Designing a minibinder against a HicB family antitoxin

The target is a HicB family antitoxin from a type II toxin-antitoxin system of a Patescibacteria bacterium, possibly just one domain of the protein. The binding site spans a helix and neighboring strands, and mixes charged with hydrophobic side chains.

Target sequence: MTNNLNLNLSVSIFKEGKYFIAYSSALDISTAGKTFEESKKRFNEVVQIFFEETSKKGKLEETLSNLGWQKIKQQWSPPTFISHIQEEIRVQVPA

Starting design, a 77-residue minibinder: MRRSRSSSDRVLLKVFREKRPEAEDLYRKGELNDEVIEKFIDEIIKQGEERGGGVLSPPEKKHAKQFLYKLFLIYFQ

Folding the sequences together gives this model.
Amino acid sequence: MTNNLNLNLSVSIFKEGKYFIAYSSALDISTAGKTFEESKKRFNEVVQIFFEETSKKGKLEETLSNLGWQKIKQQWSPPTFISHIQEEIRVQVPA
Amino acid sequence: MRRSRSSSDRVLLKVFREKRPEAEDLYRKGELNDEVIEKFIDEIIKQGEERGGGVLSPPEKKHAKQFLYKLFLIYFQ
Repeated sequence: MTNNLNLNLSVSIFKEGKYFIAYSSALDISTAGKTFEESKKRFNEVVQIFFEETSKKGKLEETLSNLGWQKIKQQWSPPTFISHIQEEIRVQVPA
Repeated sequence: MRRSRSSSDRVLLKVFREKRPEAEDLYRKGELNDEVIEKFIDEIIKQGEERGGGVLSPPEKKHAKQFLYKLFLIYFQ
């Protein structure tokens, strides 16, 4: 029996061309799918792989700490998601 | 029902695990730098496509490569 870890991650879904990209800043992990549901399915699977491999290597706590996670009451909590905003930024680039 | 429908990410993981001993040898020799890791990742993608029966689009490859690089950091950093 594996240890089950129920995580509430903020996941952004956006498009690159015709592909849907699922991204979580808490893990810095992204996946691409041909549909919205495919991108979510692949994201969940890749996150599962990430936790499996970091646990097998004995690097889970170090990796999560380096990503800004905190251990609170013996449970790992991701960085708190506050907001997503869109902002217009004026940029001048050399010709 | 071709159980090759294991997700392409699980196929890539299997190829990564098969190539890990070779990468480990290079790491012990001090020869596993980012350029070499990128070559491993390209080969892993190629073999995964061959085994999974489908070619990854450029966006799918981009994000798969980013994830494979994280696997290398987990094991060799």

The binder's first and third helices face the site. All structures and effects on binding described here are computed, not measured. Each trial makes substitutions in the binder and is compared with the parent sequence, the best design up to that point.

Problem: What does L71K do in the binder's third helix?

Solution: It is predicted to destabilize the complex severely. L71 packs against target E53, and although lysine could in principle pair with that glutamate, the variant cannot be placed on the target with confidence. The position probably needs a nonpolar side chain. Leucine stays.

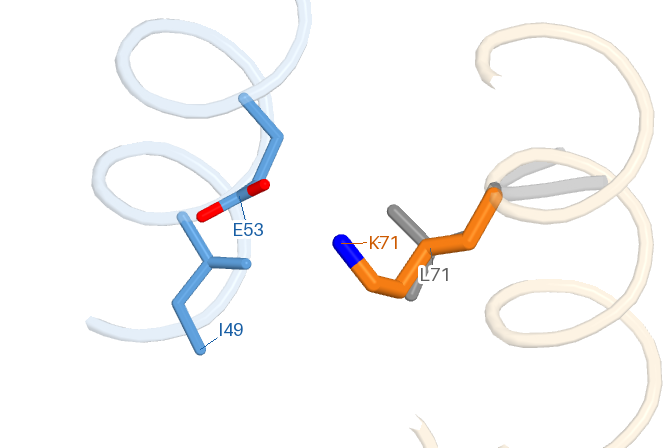
L71K near target I49 and E53, with the old side chain in gray, the new one in orange and target residues in blue. Dashes in these pictures mark polar contacts in a single prediction; only those that persist from model to model count as bonds in the text.

Problem: How does I74L, one turn further along, fare?

Solution: Predicted binding is essentially unchanged. Isoleucine touches target F50, T54 and K57, while leucine trades F50 for E53 and K59. Binder S8 and Q77 lose their hydrogen bonds to target R42 and K59. Either hydrophobic shape seems to fit, and the parent sequence is kept.

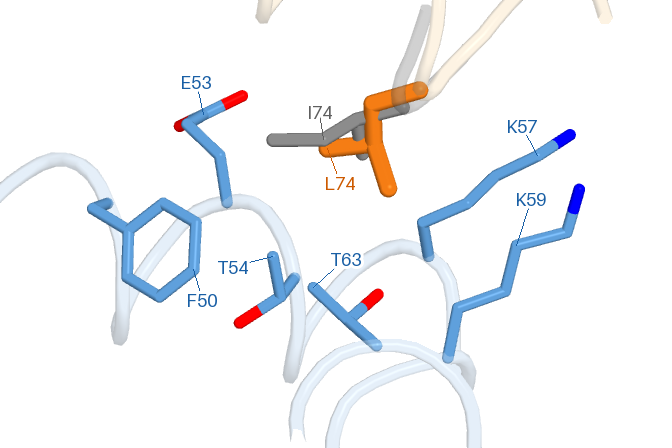
I74L with target F50, E53, T54, K57 and K59.

Problem: What follows from S8D and R10Q in the first helix, together with I74M?

Solution: The variant ranks far worse. Position 8 loses its hydrogen bond to target R42. R10 forms salt bridges with target E45 and E52 and lies against I49, whereas neutral glutamine only grazes I49. M74 keeps target F50 and T54 but not K57. The lost charge pairs are a plausible cause, though the three effects cannot be separated.

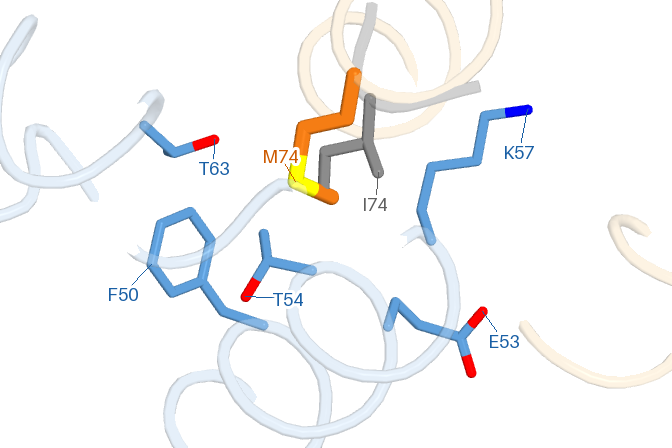
I74M with target F50, E53, T54 and K57.

Problem: What about S57I, in the loop before the third helix, with I74Q and Y75K?

Solution: Predicted binding is sharply reduced. In the parent sequence, S57 hydrogen-bonds to target Y19, I74 supplies nonpolar packing, and Y75 hydrogen-bonds to target E53 and rests on K57. The variant has no reliable placement, so its contacts cannot be read. Making two bulky, largely hydrophobic residues more polar may contribute. The set is discarded.

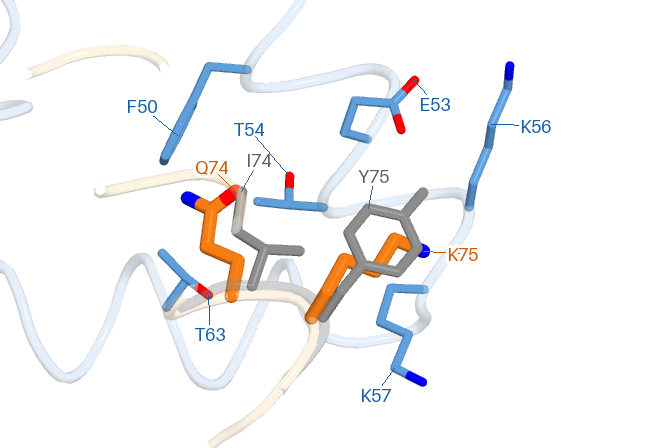
I74Q and Y75K, overlaid on the parent's pose, with target F50, E53, T54 and K57.

Problem: What does S8I do at the start of the first helix?

Solution: It is predicted to boost binding. Serine hydrogen-bonds to target R42, while isoleucine hardly reaches it. The contacts do not explain the gain, but that hydrogen bond appears dispensable. The S8I variant becomes the parent sequence.

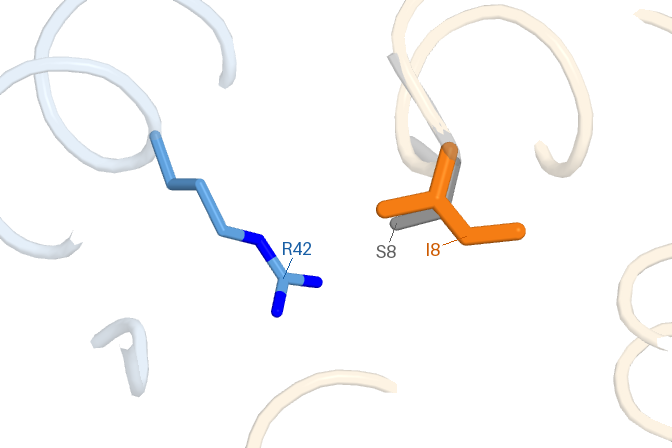
S8I beside target R42.

Problem: How do D9N, Y69K and I74L behave together?

Solution: They are predicted to be tolerated, with no clear gain. N9 still touches target V46 but lacks aspartate's salt bridge to R42. Position 69 has no steady target contact either way, and L74 again adds target E53 and K59. Binder R10 lets go of target E45, while binder E60 gains packing on target A32. The two lost salt bridges may be minor, or offset by the new packing. The parent sequence stands.

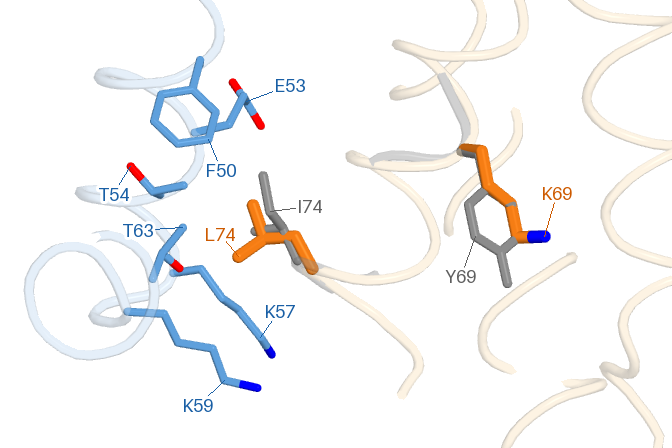
I74L and Y69K with target F50, E53, T54, K57 and K59.

Problem: What comes of adding a hydroxyl with F16Y in the first helix?

Solution: The design ranks about the same. F16 makes no steady target contact, and tyrosine only brushes target E53. Binder R17 and R20 gain salt bridges to target E52 and E53, and binder F67 reaches target I29, so extra contacts need not mean better predicted binding. F16 stays.

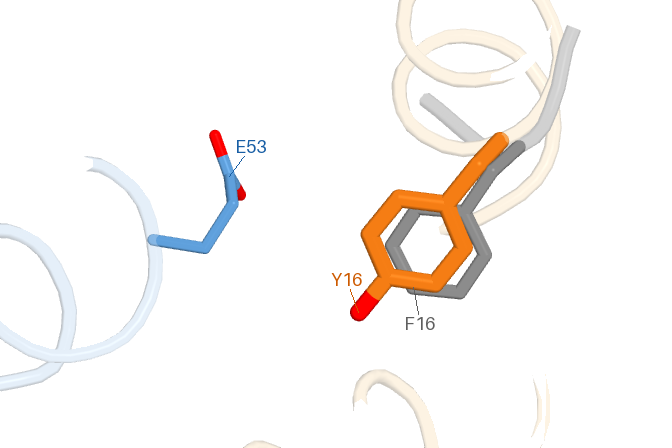
F16Y near target E53.

Problem: What is the effect of S57K with E60I and F67L in the third helix?

Solution: The set is predicted to be highly damaging. Lysine at 57 nearly loses touch with target Y19. I60 packs on target Y19 and A32 but cannot keep glutamate's salt bridge to R42. F67 covers target V46, I49 and F50, whereas the smaller leucine reaches only V46. Poorer coverage of this hydrophobic patch could matter, but any of the three may be responsible.

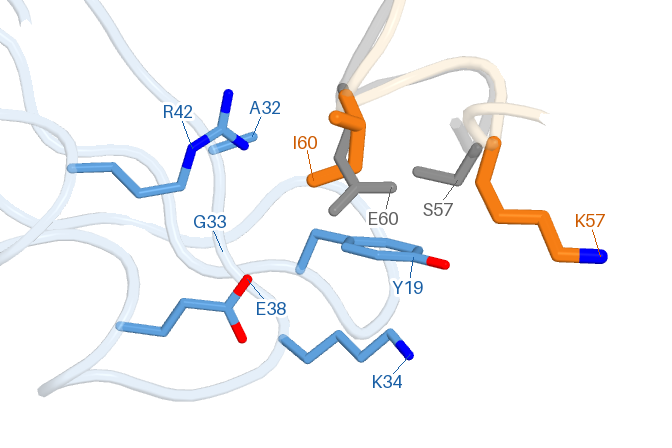
E60I and S57K with target Y19, A32, K34, E38 and R42.

Problem: How does the binder respond to R10I, F67M and L71V?

Solution: Predicted binding is greatly reduced. I10 has no charge to offer target E45 and E52, M67 contacts only target V46, and the shorter V71 falls away from target E53. Both helices lose contacts, and a new hydrogen bond from binder S7 to target E45 apparently cannot compensate. None is kept.

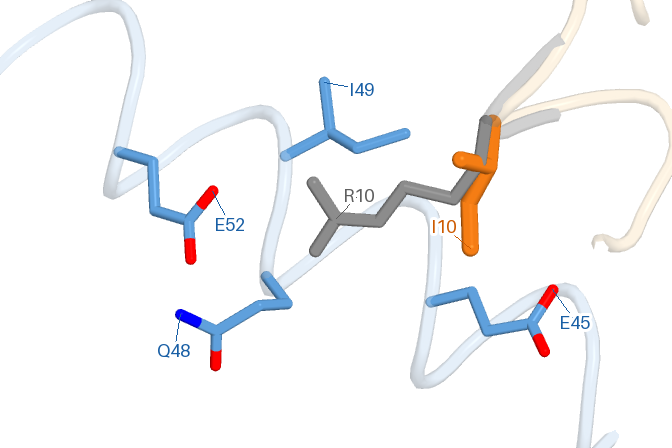
R10I with target E45, Q48, I49 and E52.

Problem: What happens with R10D, P59R and I74L?

Solution: This combination ranks much worse. R59 keeps proline's contact with target Y19 and adds a salt bridge to E16, while L74 packs as in its earlier trials. D10 loses both of arginine's salt bridges and brings a negative charge to an acidic stretch of the target. Since I74L was neutral alone, the charge reversal is a likely culprit, although P59R cannot be excluded.

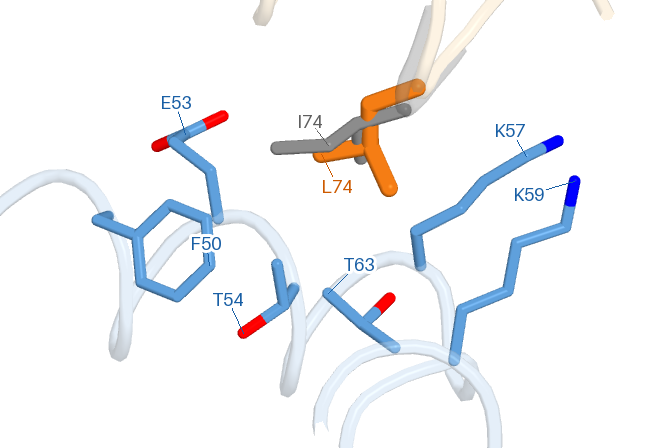
I74L with target F50, E53, T54, K57 and K59.

Problem: What does K62R do in the third helix?

Solution: It leaves predicted binding about level. Both side chains form a salt bridge with target E16, suggesting that either positive group serves. The parent sequence retains lysine.

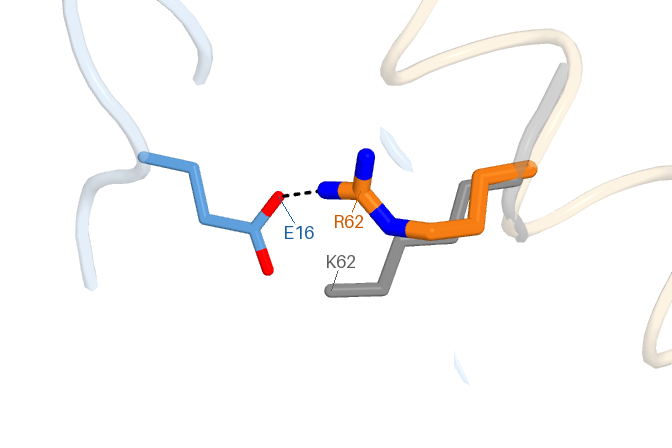
K62R beside target E16.

Problem: How do I8T, L13I and R17L, all in the first helix, fare?

Solution: They are predicted to diminish binding greatly. Position 8 remains at the fringe of target R42. L13 packs on target I49 and E53, but isoleucine keeps only I49. L17 gives up arginine's salt bridge to target E53. A weaker hold on E53 may explain the drop, though the set also removes the helpful I8.

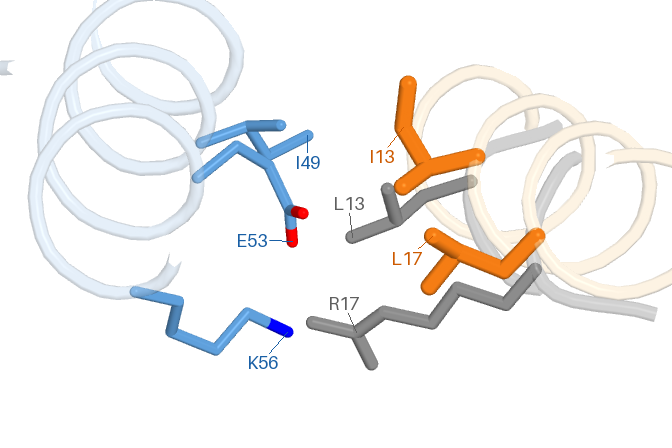
L13I and R17L with target I49, E53 and K56.

Problem: What about R17K alone?

Solution: It is predicted to be tolerated, without benefit. Lysine preserves both the salt bridge to target E53 and the proximity to the like-charged target K56, so the two residues look interchangeable here. Arginine stays.

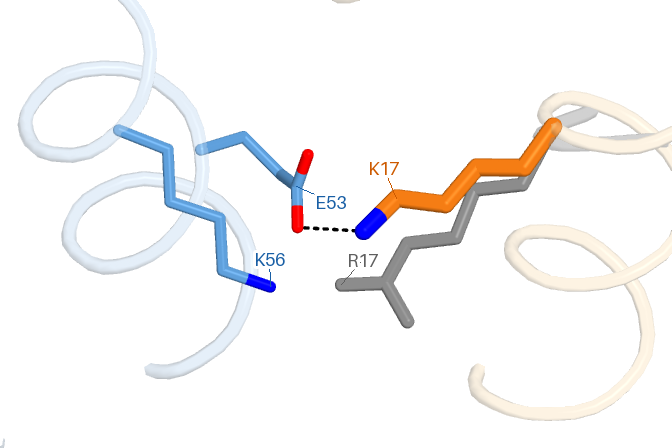
R17K with target E53 and K56.

Problem: What results from R10Q, L13F and F67M?

Solution: The trio is predicted to destabilize the complex markedly. Q10 makes no steady target contact, and F13 touches target I49 but not E53. M67 lies against target I29, V46 and F50, losing I49. As in the other trials that remove R10, the lost charge may matter, but it never changes alone.

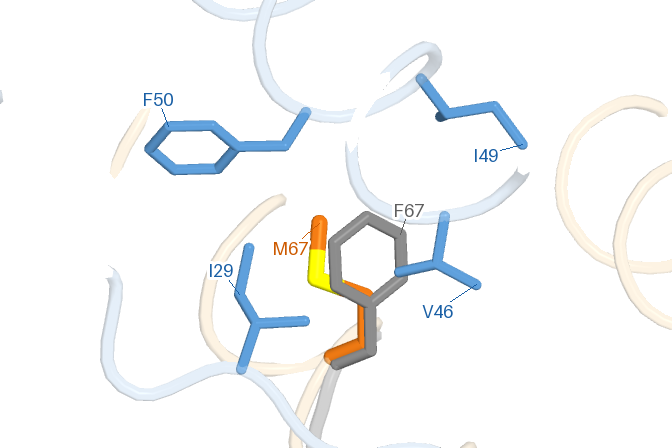
F67M with target I29, V46, I49 and F50.

Problem: What do S7T, just before the first helix, D9T and P59V do together?

Solution: Predicted binding is improved. S7 only grazes target E45, and D9 pairs with target R42 and touches V46. Both threonines instead hydrogen-bond to E45 and pack against it, as binder R10 releases it. V59 keeps the contact with target Y19, and binder E60 gains target A32 and a salt bridge to K34. Neutral hydroxyls plausibly suit E45 better than a nearby aspartate, but the credit belongs to the set. This becomes the parent sequence.

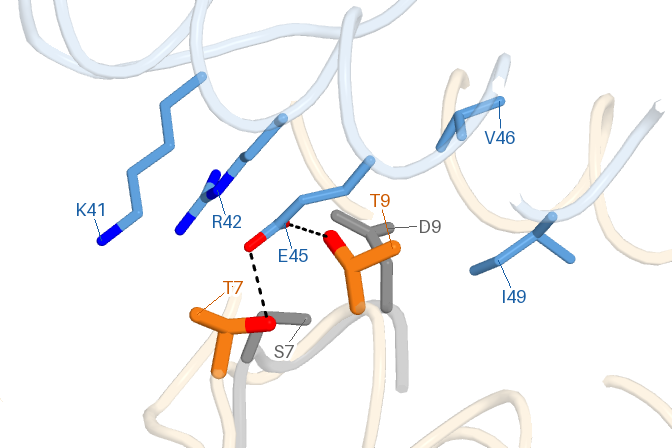
D9T and S7T with target K41, R42, E45, V46 and I49.

Problem: What is the effect of D25S, K62R and K70R?

Solution: The variant ranks worse and is not kept. Position 25, in the first helix, makes no steady target contact, and R62 preserves the salt bridge to target E16. R70, in the third helix, hydrogen-bonds to the backbone of target L27 and D28, but loses lysine's salt bridge to D28 and packing on I29. Binder I74 also loses its backbone hydrogen bond to target K59. With K62R neutral earlier, K70R is the likelier cause, though D25S could act indirectly.

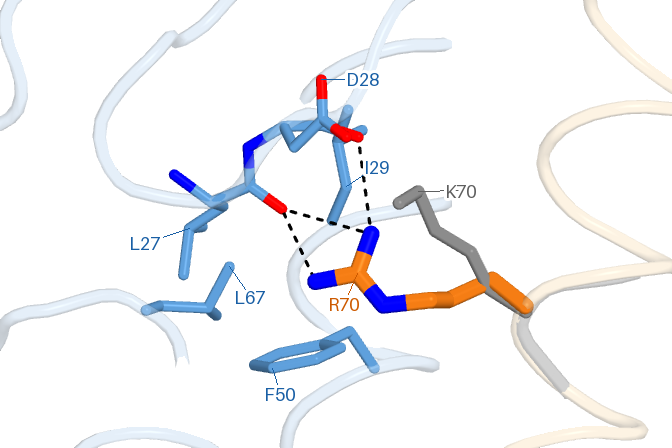
K70R with target L27, D28, I29 and F50.

The best design carries S7T, S8I, D9T and P59V. It ranks better than the start and has a confidently predicted interface.

Final design: MRRSRSTITRVLLKVFREKRPEAEDLYRKGELNDEVIEKFIDEIIKQGEERGGGVLSPVEKKHAKQFLYKLFLIYFQ

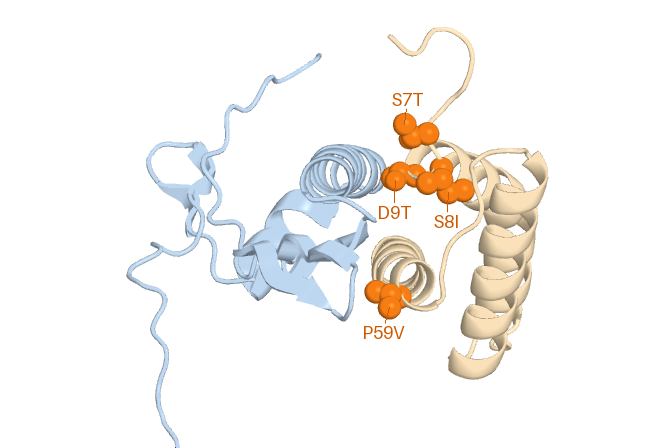
The final complex, with the target in pale blue, the binder in pale orange and side chains that differ from the start as orange spheres.

For this target, the predictions favor a hydrophobic face on the binder's third helix: aromatic F67 over target V46, I49 and F50, leucine at 71, and isoleucine or leucine at 74. Around it, the modelled interface pairs binder E60 with target K34 and R42, lysine or arginine at 62 with target E16, and K70 with target D28. Binder H63 and Q66 hydrogen-bond to target S30, and Y75 to target E53, though none of these was varied alone.

Along the target's acidic helix, the predictions favor positive side chains at binder positions 10 and 17, facing E52 and E53, with L13 packing on I49. They also favor isoleucine at 8, and threonines at 7 and 9 beside target E45, in combination with V59. The clearest thing to avoid is lysine at 71. Replacing R10, L13 or F67, or making 74 and 75 more polar, also accompanies large predicted losses, although that evidence comes only from combined substitutions.